Paired mutations in a minibinder against a MarR family regulator

The target is a DNA-binding MarR family transcriptional regulator from Paraburkholderia: MFDHCLYFNSSALSRLVEREWGAVYAGFGLTPPQGFVLRVVLATPGCLSSQVADLLGIARPTATRLLDNLSDKGLVERRQGETDGREWRVYATRAGKALERPINEASAQIAKNLRARVGPELFEAAVTSMHNVRKALG

The starting binder has 86 residues: MSEEEKKLKRRIKTSVGVLRYIENGELGVGPSNKEEDAIKVAKAFVEVLLELADKDKVIKALKEYREKNGPSKVVELFIKKVKEYQ

Predicted structure:
Amino acid sequence: MFDHCLYFNSSALSRLVEREWGAVYAGFGLTPPQGFVLRVVLATPGCLSSQVADLLGIARPTATRLLDNLSDKGLVERRQGETDGREWRVYATRAGKALERPINEASAQIAKNLRARVGPELFEAAVTSMHNVRKALG
Amino acid sequence: MSEEEKKLKRRIKTSVGVLRYIENGELGVGPSNKEEDAIKVAKAFVEVLLELADKDKVIKALKEYREKNGPSKVVELFIKKVKEYQ
Repeated sequence: MFDHCLYFNSSALSRLVEREWGAVYAGFGLTPPQGFVLRVVLATPGCLSSQVADLLGIARPTATRLLDNLSDKGLVERRQGETDGREWRVYATRAGKALERPINEASAQIAKNLRARVGPELFEAAVTSMHNVRKALG
Repeated sequence: MSEEEKKLKRRIKTSVGVLRYIENGELGVGPSNKEEDAIKVAKAFVEVLLELADKDKVIKALKEYREKNGPSKVVELFIKKVKEYQ
């Protein structure tokens, strides 16, 4: 009925994909947004909350809340900048760093499984198209 | 039971769950990597537990968890790593 509607298809697809990634991150005691924020901090030690928001395409207050959640779980910490005391930089703790390999491997396995189920050609085309549309609308 | 004891018990349950998930490899961690990863996570999570209580209290809570939930390689690993922690 709504097969031509971008909003309907993107929302419906998001719920299906959320189910897949939700299960992966739940095993680590995380939501997918929390998991992606942790992965950004792991990849970019000393990043700012604004940089996390920009990389993930989320609002700055949302990024701050997710970082607070991870801090409460003992996975990230904030340190005051060496040259600017108003600047707070985010680092993964030892616990956060220890989760890097298991999380990345689990995430890669789910992506691999989904790619096989959908088919490589359709999967690649869909990801590329969605990324390009997201960039055009951003 | 104090709020601090409740928080410690919740953190132990979550930490044990994460380690079991990693060790069992349900989402793609290989057997040799699973054990190595579990040890690394256990060492790191000991620090998270020790933020909440001293060694004796953490060990007591882990032993209580074991009594309630039965034998577990993961719980024994945690007890060992807490004892070894400097």

The site combines a nonpolar patch, formed by target Phe28, Ala95, Ala98, Leu99 and Pro102, with two positive charges, target Arg94 and Arg101. Binder helix 1 lies against target Gly27 and Phe28, while helix 2 follows the target from Arg94 to Pro102. Every structure and binding effect described here is predicted by computation, not measured. Each round mutates the template, meaning the best design so far.

Round 1 tests Ile22Tyr/Asp37Leu. Ile22, in helix 1, touches target Phe28 and Pro102, and Asp37, in helix 2, forms a salt bridge with target Arg101. The variant is predicted to bind far worse. It has no reliable pose, perhaps because a charge pair is lost or tyrosine crowds the patch.

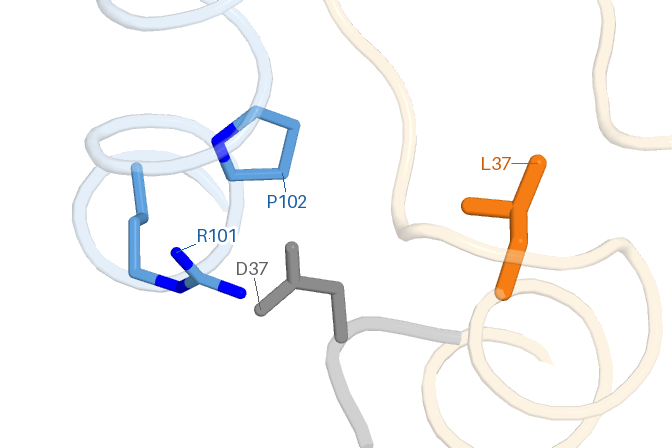
Asp37Leu overlaid on the template's pose near target Arg101 and Pro102, with the old side chain gray, the new one orange and target residues blue. The close-ups each come from a single predicted structure, whose polar contacts are dashed; the text follows the consensus of the predictions, so the two can differ.

Round 2 applies Phe45Met/Glu47Arg to helix 2, where Phe45 rests on target Ala95 and Leu99 and Glu47 pairs with target Arg94. The predicted effect is strongly negative. Contacts are uncertain, but arginine would face a like charge, and methionine lacks the ring's broad packing surface.

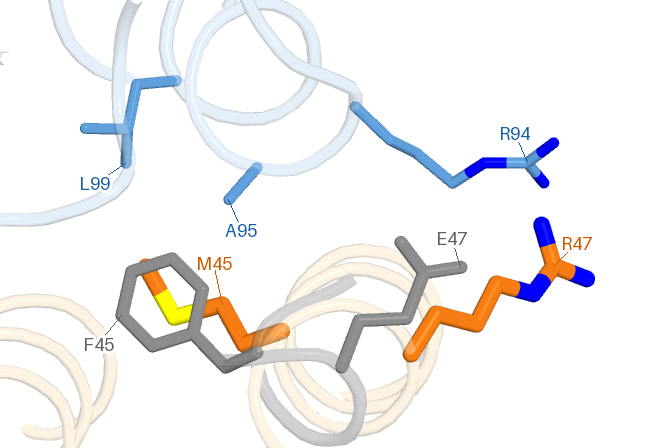
Phe45Met/Glu47Arg with target Arg94, Ala95 and Leu99.

In round 3, Arg11Trp/Tyr21Phe alters helix 1. Arg11 hydrogen-bonds to the backbone of target Asp72, and Tyr21 lies against target Gly27 and Phe28. Predicted binding is about unchanged. Trp11 leans on target Lys73, while Phe21 keeps the ring's contacts and adds target Val24, so new packing may offset the lost bond. The template stays.

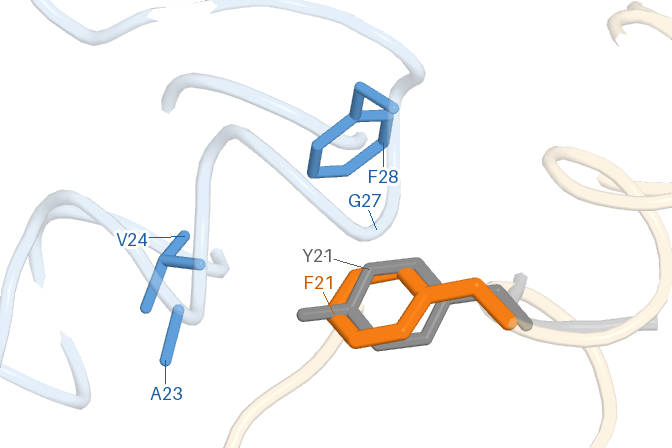
Tyr21Phe with target Val24, Gly27 and Phe28.

Round 4, Tyr21Glu/Asp37Leu, replaces the ring on target Phe28 and the partner of target Arg101. It comes out far behind in the prediction, with no dependable placement. Glutamate probably suits this nonpolar contact poorly, and leucine cannot form a salt bridge.

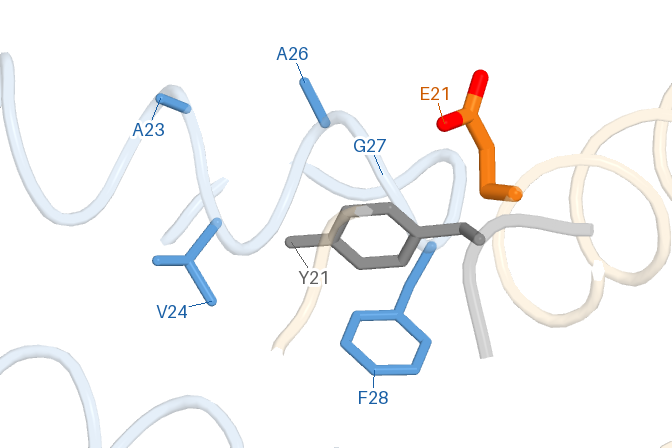
Tyr21Glu with target Ala26, Gly27 and Phe28.

Val18Ser/Tyr21Phe, in round 5, changes two helix 1 residues that touch target Phe28. The variant is expected to be a weaker binder. Its pose is unresolved; trimming both side chains together may leave the helix poorly anchored.

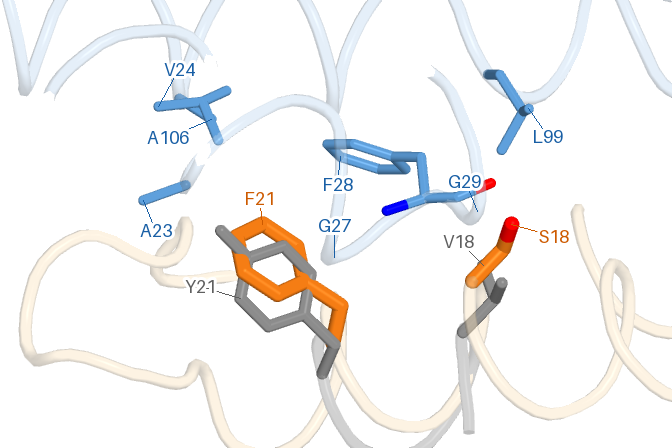
Val18Ser/Tyr21Phe with target Gly27, Phe28, Gly29 and Leu99.

Round 6 introduces Asp37Val/Glu47Trp at the acids paired with target Arg101 and Arg94. The predicted effect is negative. No clear pose emerges, plausibly because neither arginine keeps its charged partner.

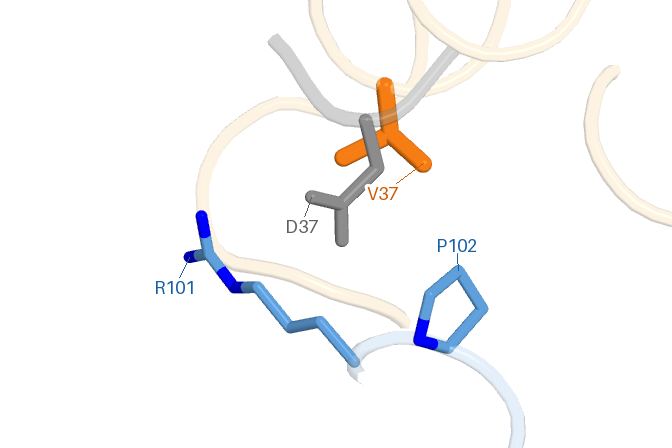
Asp37Val with target Arg101 and Pro102.

Round 7 makes Arg11Met/Val18Ser, where Arg11 bonds to the backbone of target Asp72 and Val18 touches target Phe28. This pair comes out far ahead in the prediction and becomes the template. Met11 meets target Lys73, while Ser18 only grazes the surface. The binder shifts, its Gly17 forming a backbone hydrogen bond with target Gly29 and its Arg20 bonding to the backbone of target Ala26. A smaller residue 18 may let helix 1 settle differently, though round 5 shows that serine does not guarantee a gain.

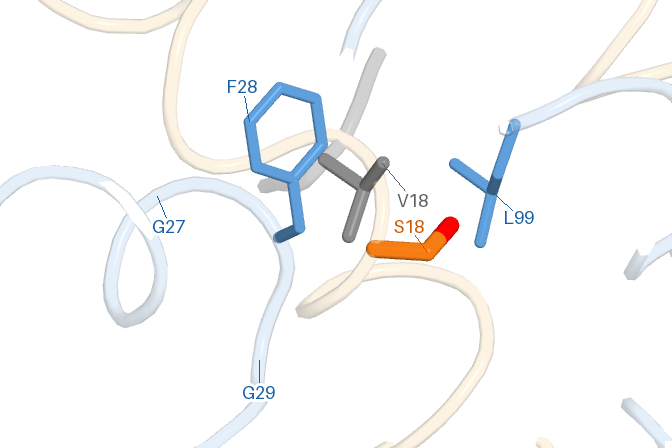
Val18Ser with target Gly27, Phe28, Gly29 and Leu99.

Round 8 tries Ser18Pro/Val41Met. Ser18 skims target Phe28, and Val41, in helix 2, contacts target Ala98 and Leu99. The variant is predicted to bind much worse and cannot be placed reliably. Proline may distort helix 1, and methionine may be too long for its space.

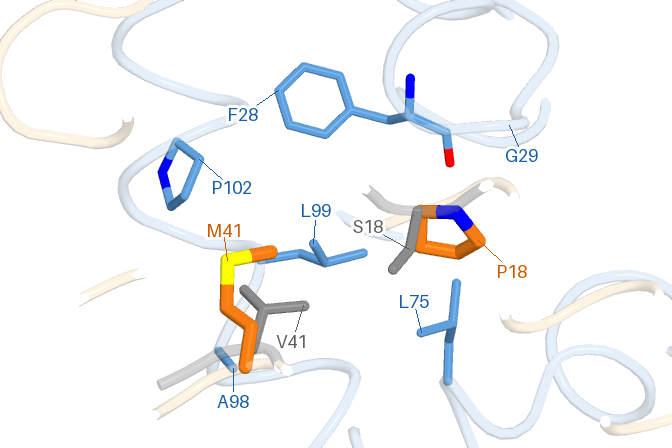
Ser18Pro/Val41Met with target Phe28, Ala98 and Leu99.

In round 9, Ala44Leu/Glu47Tyr replaces an alanine against target Arg94 and Ala95, along with the acid paired to that arginine. A much weaker binder is expected. The pose is uncertain, but crowding by leucine and loss of the salt bridge are both plausible causes.

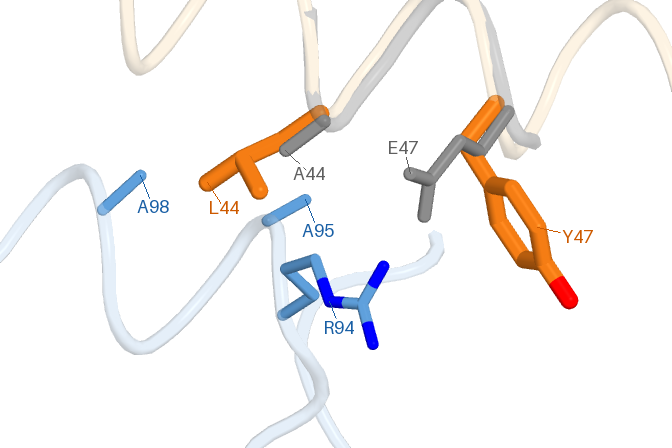
Ala44Leu/Glu47Tyr overlaid on the template's pose near target Arg94, Ala95 and Ala98.

Round 10 tests Gly17Ser/Lys40Val. Gly17 makes the backbone bond to target Gly29, and Lys40, in helix 2, lies on target Ala98. The variant comes out behind in the prediction. Ser17 keeps the bond, whereas Val40 scarcely reaches target Ala98. Reduced packing or added bulk at position 17 could be responsible.

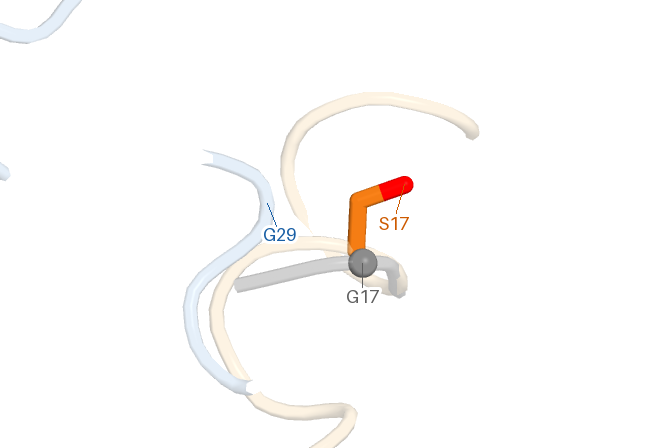
Gly17Ser with target Gly29.

Round 11, Ser18Asp/Glu47Lys, changes the serine near target Phe28 and Leu99 and the partner of target Arg94. The predicted effect is sharply negative, and no trustworthy pose results. Aspartate would bring charge to a nonpolar patch, while lysine probably repels the arginine.

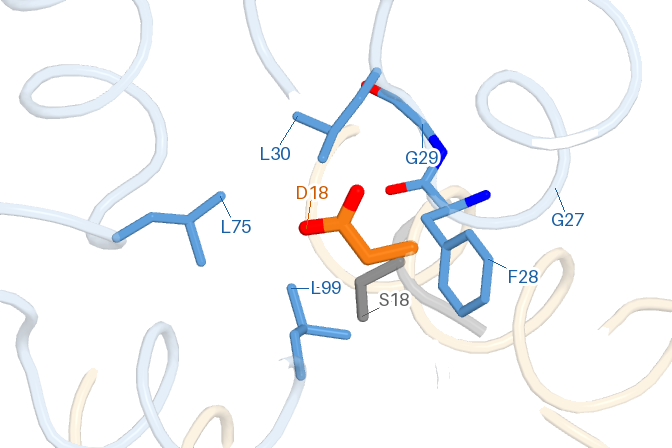
Ser18Asp overlaid on the template's pose near target Phe28, Leu75 and Leu99.

Round 12 applies Val41Ala/Val48Gln to helix 2. Val41 touches target Ala98 and Leu99, while Val48 has no consistent contact. The variant is predicted to bind better and becomes the template. Ala41 makes only slight contact, and Gln48 hydrogen-bonds to target Thr93 and the backbones of target Gly74 and Ala95. Binder Tyr21 also reaches target Pro102, and binder Ser32 meets target Glu105 and Ala106. The long amide probably supplies a polar anchor, while alanine may ease the fit.

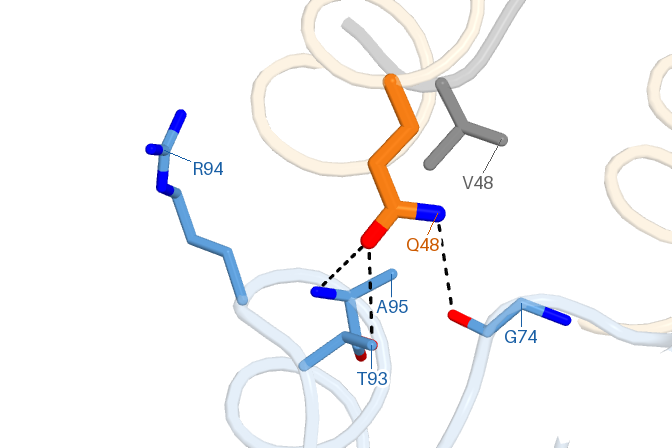
Val48Gln with target Gly74, Thr93 and Ala95.

Round 13 makes Tyr21Phe/Lys40Ile. Tyr21 now contacts target Gly27, Phe28 and Pro102, while Lys40 just brushes target Ala98. The pair falls far behind in the prediction. Ile40 remains peripheral, Phe21 loses target Pro102, and the pose shifts, breaking the backbone bonds from binder Gly17 and Arg20 to target Gly29 and Gly27. The tyrosine hydroxyl may matter more here than in round 3, although its effect is not isolated.

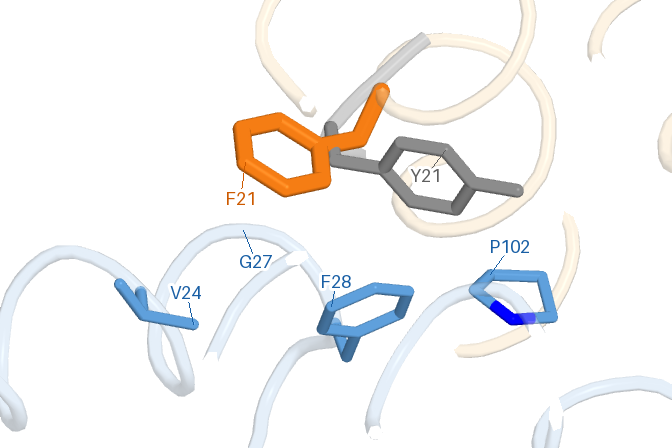
Tyr21Phe with target Gly27, Phe28 and Pro102.

In round 14, Asp37Asn/Ala41Ser alters the acid paired with target Arg101 and the alanine near target Ala98 and Leu99. The variant is expected to be a weaker binder. Asn37 hydrogen-bonds to target Glu105, and Ser41 to the backbone of target Ala98. These bonds apparently do not repay the loss of the salt bridge and of the packing by binder Ser32.

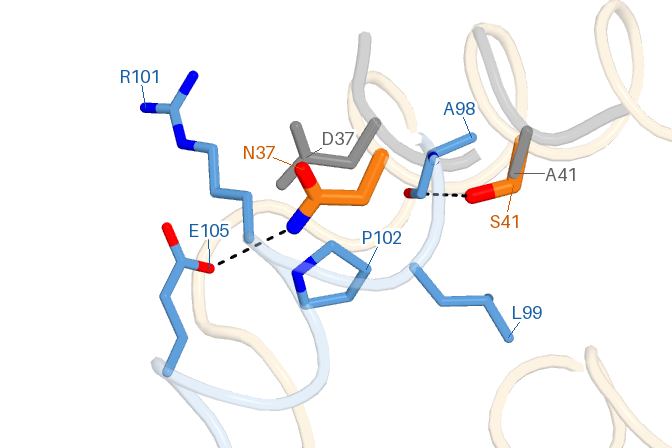
Asp37Asn/Ala41Ser with target Ala98, Arg101 and Glu105.

Round 15 introduces Gly17Leu/Lys34Arg. Gly17 bonds to target Gly29, and Lys34, in a loop, sits near the like charge of target Arg101. Predicted binding is far worse. Arg34 finds no lasting contact, Leu17 only brushes the target, and the shifted binder loses the backbone bonds from its residues 17, 20 and 21. Leucine probably prevents the close approach that glycine allows.

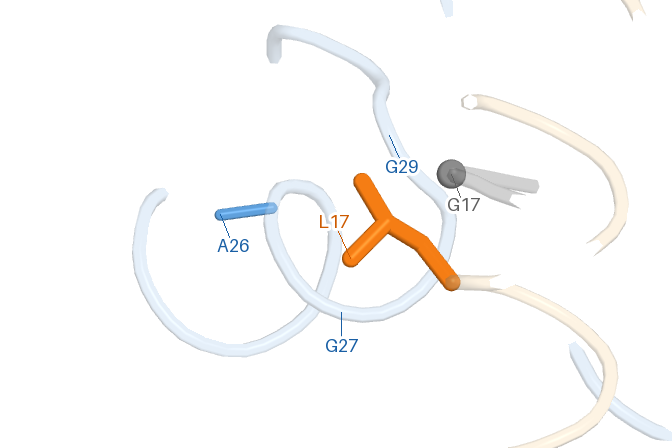
Gly17Leu with target Ala26, Gly27 and Gly29.

Round 16 tries Ser18Val/Glu47Phe, where Ser18 lightly touches the patch around target Phe28 and Glu47 pairs with target Arg94. The predicted effect is strongly negative. Val18 packs against target Phe28 and Leu99, but the binder moves and its Gly17 and Arg20 lose their backbone bonds. Phe47 touches target Arg94 without a salt bridge. The added packing seems to be worth less than these polar contacts.

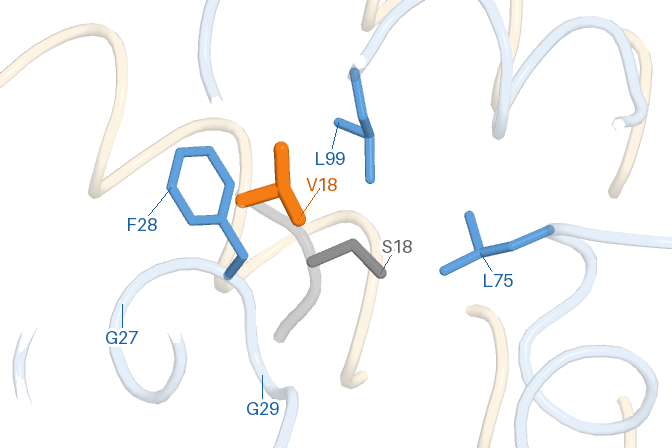
Ser18Val with target Phe28, Gly29 and Leu99.

Round 17 tests Asn33Gln/Ala41Val. Asn33, in the loop, has no regular partner in this template, and Ala41 grazes target Ala98 and Leu99. The variant comes out behind in the prediction. Gln33 reaches target Arg101 and Val41 presses on target Ala98 and Leu99, yet the pose shifts and the same backbone bonds are lost. Bulk at position 41 may displace helix 1 indirectly.

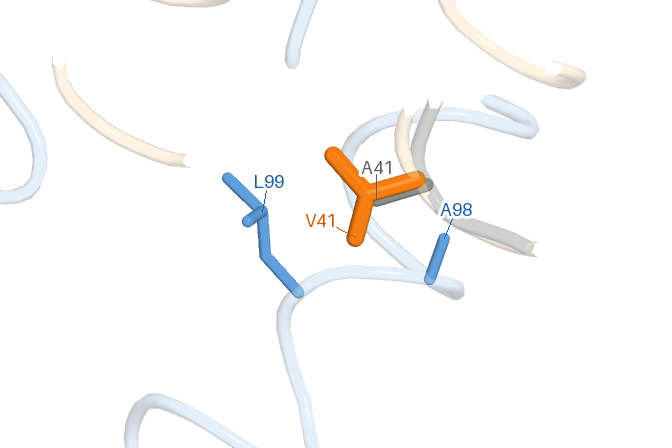
Ala41Val with target Ala98 and Leu99.

The best design is the round 12 template, Arg11Met/Val18Ser/Val41Ala/Val48Gln, which has a confidently modelled interface and is predicted to bind far better than the start: MSEEEKKLKRMIKTSVGSLRYIENGELGVGPSNKEEDAIKAAKAFVEQLLELADKDKVIKALKEYREKNGPSKVVELFIKKVKEYQ

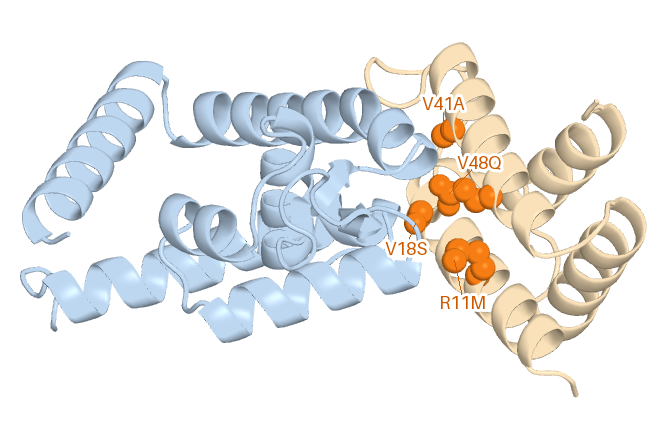
The final complex, with the target pale blue, the binder pale orange and side chains that differ from the start as orange spheres.

The predictions favor a binder whose helix 1 lies close enough for residues 17, 20 and 21 to form backbone bonds with target Gly29 and Gly27. That fit goes with glycine at 17, a small uncharged serine at 18, tyrosine at 21 against target Phe28 and Pro102, and methionine at 11 beside target Gly74.

On helix 2, they favor acids at 37 and 47 facing target Arg101 and Arg94, alanines at 41 and 44, phenylalanine at 45 against target Leu75, Ala95 and Leu99, and glutamine at 48 for hydrogen bonding around target Thr93. They disfavor removing either acid, enlarging residues 17, 41 or 44, placing an acid at 18 or 21, and putting proline at 18. Because every round changes two residues, each single-position preference remains an inference.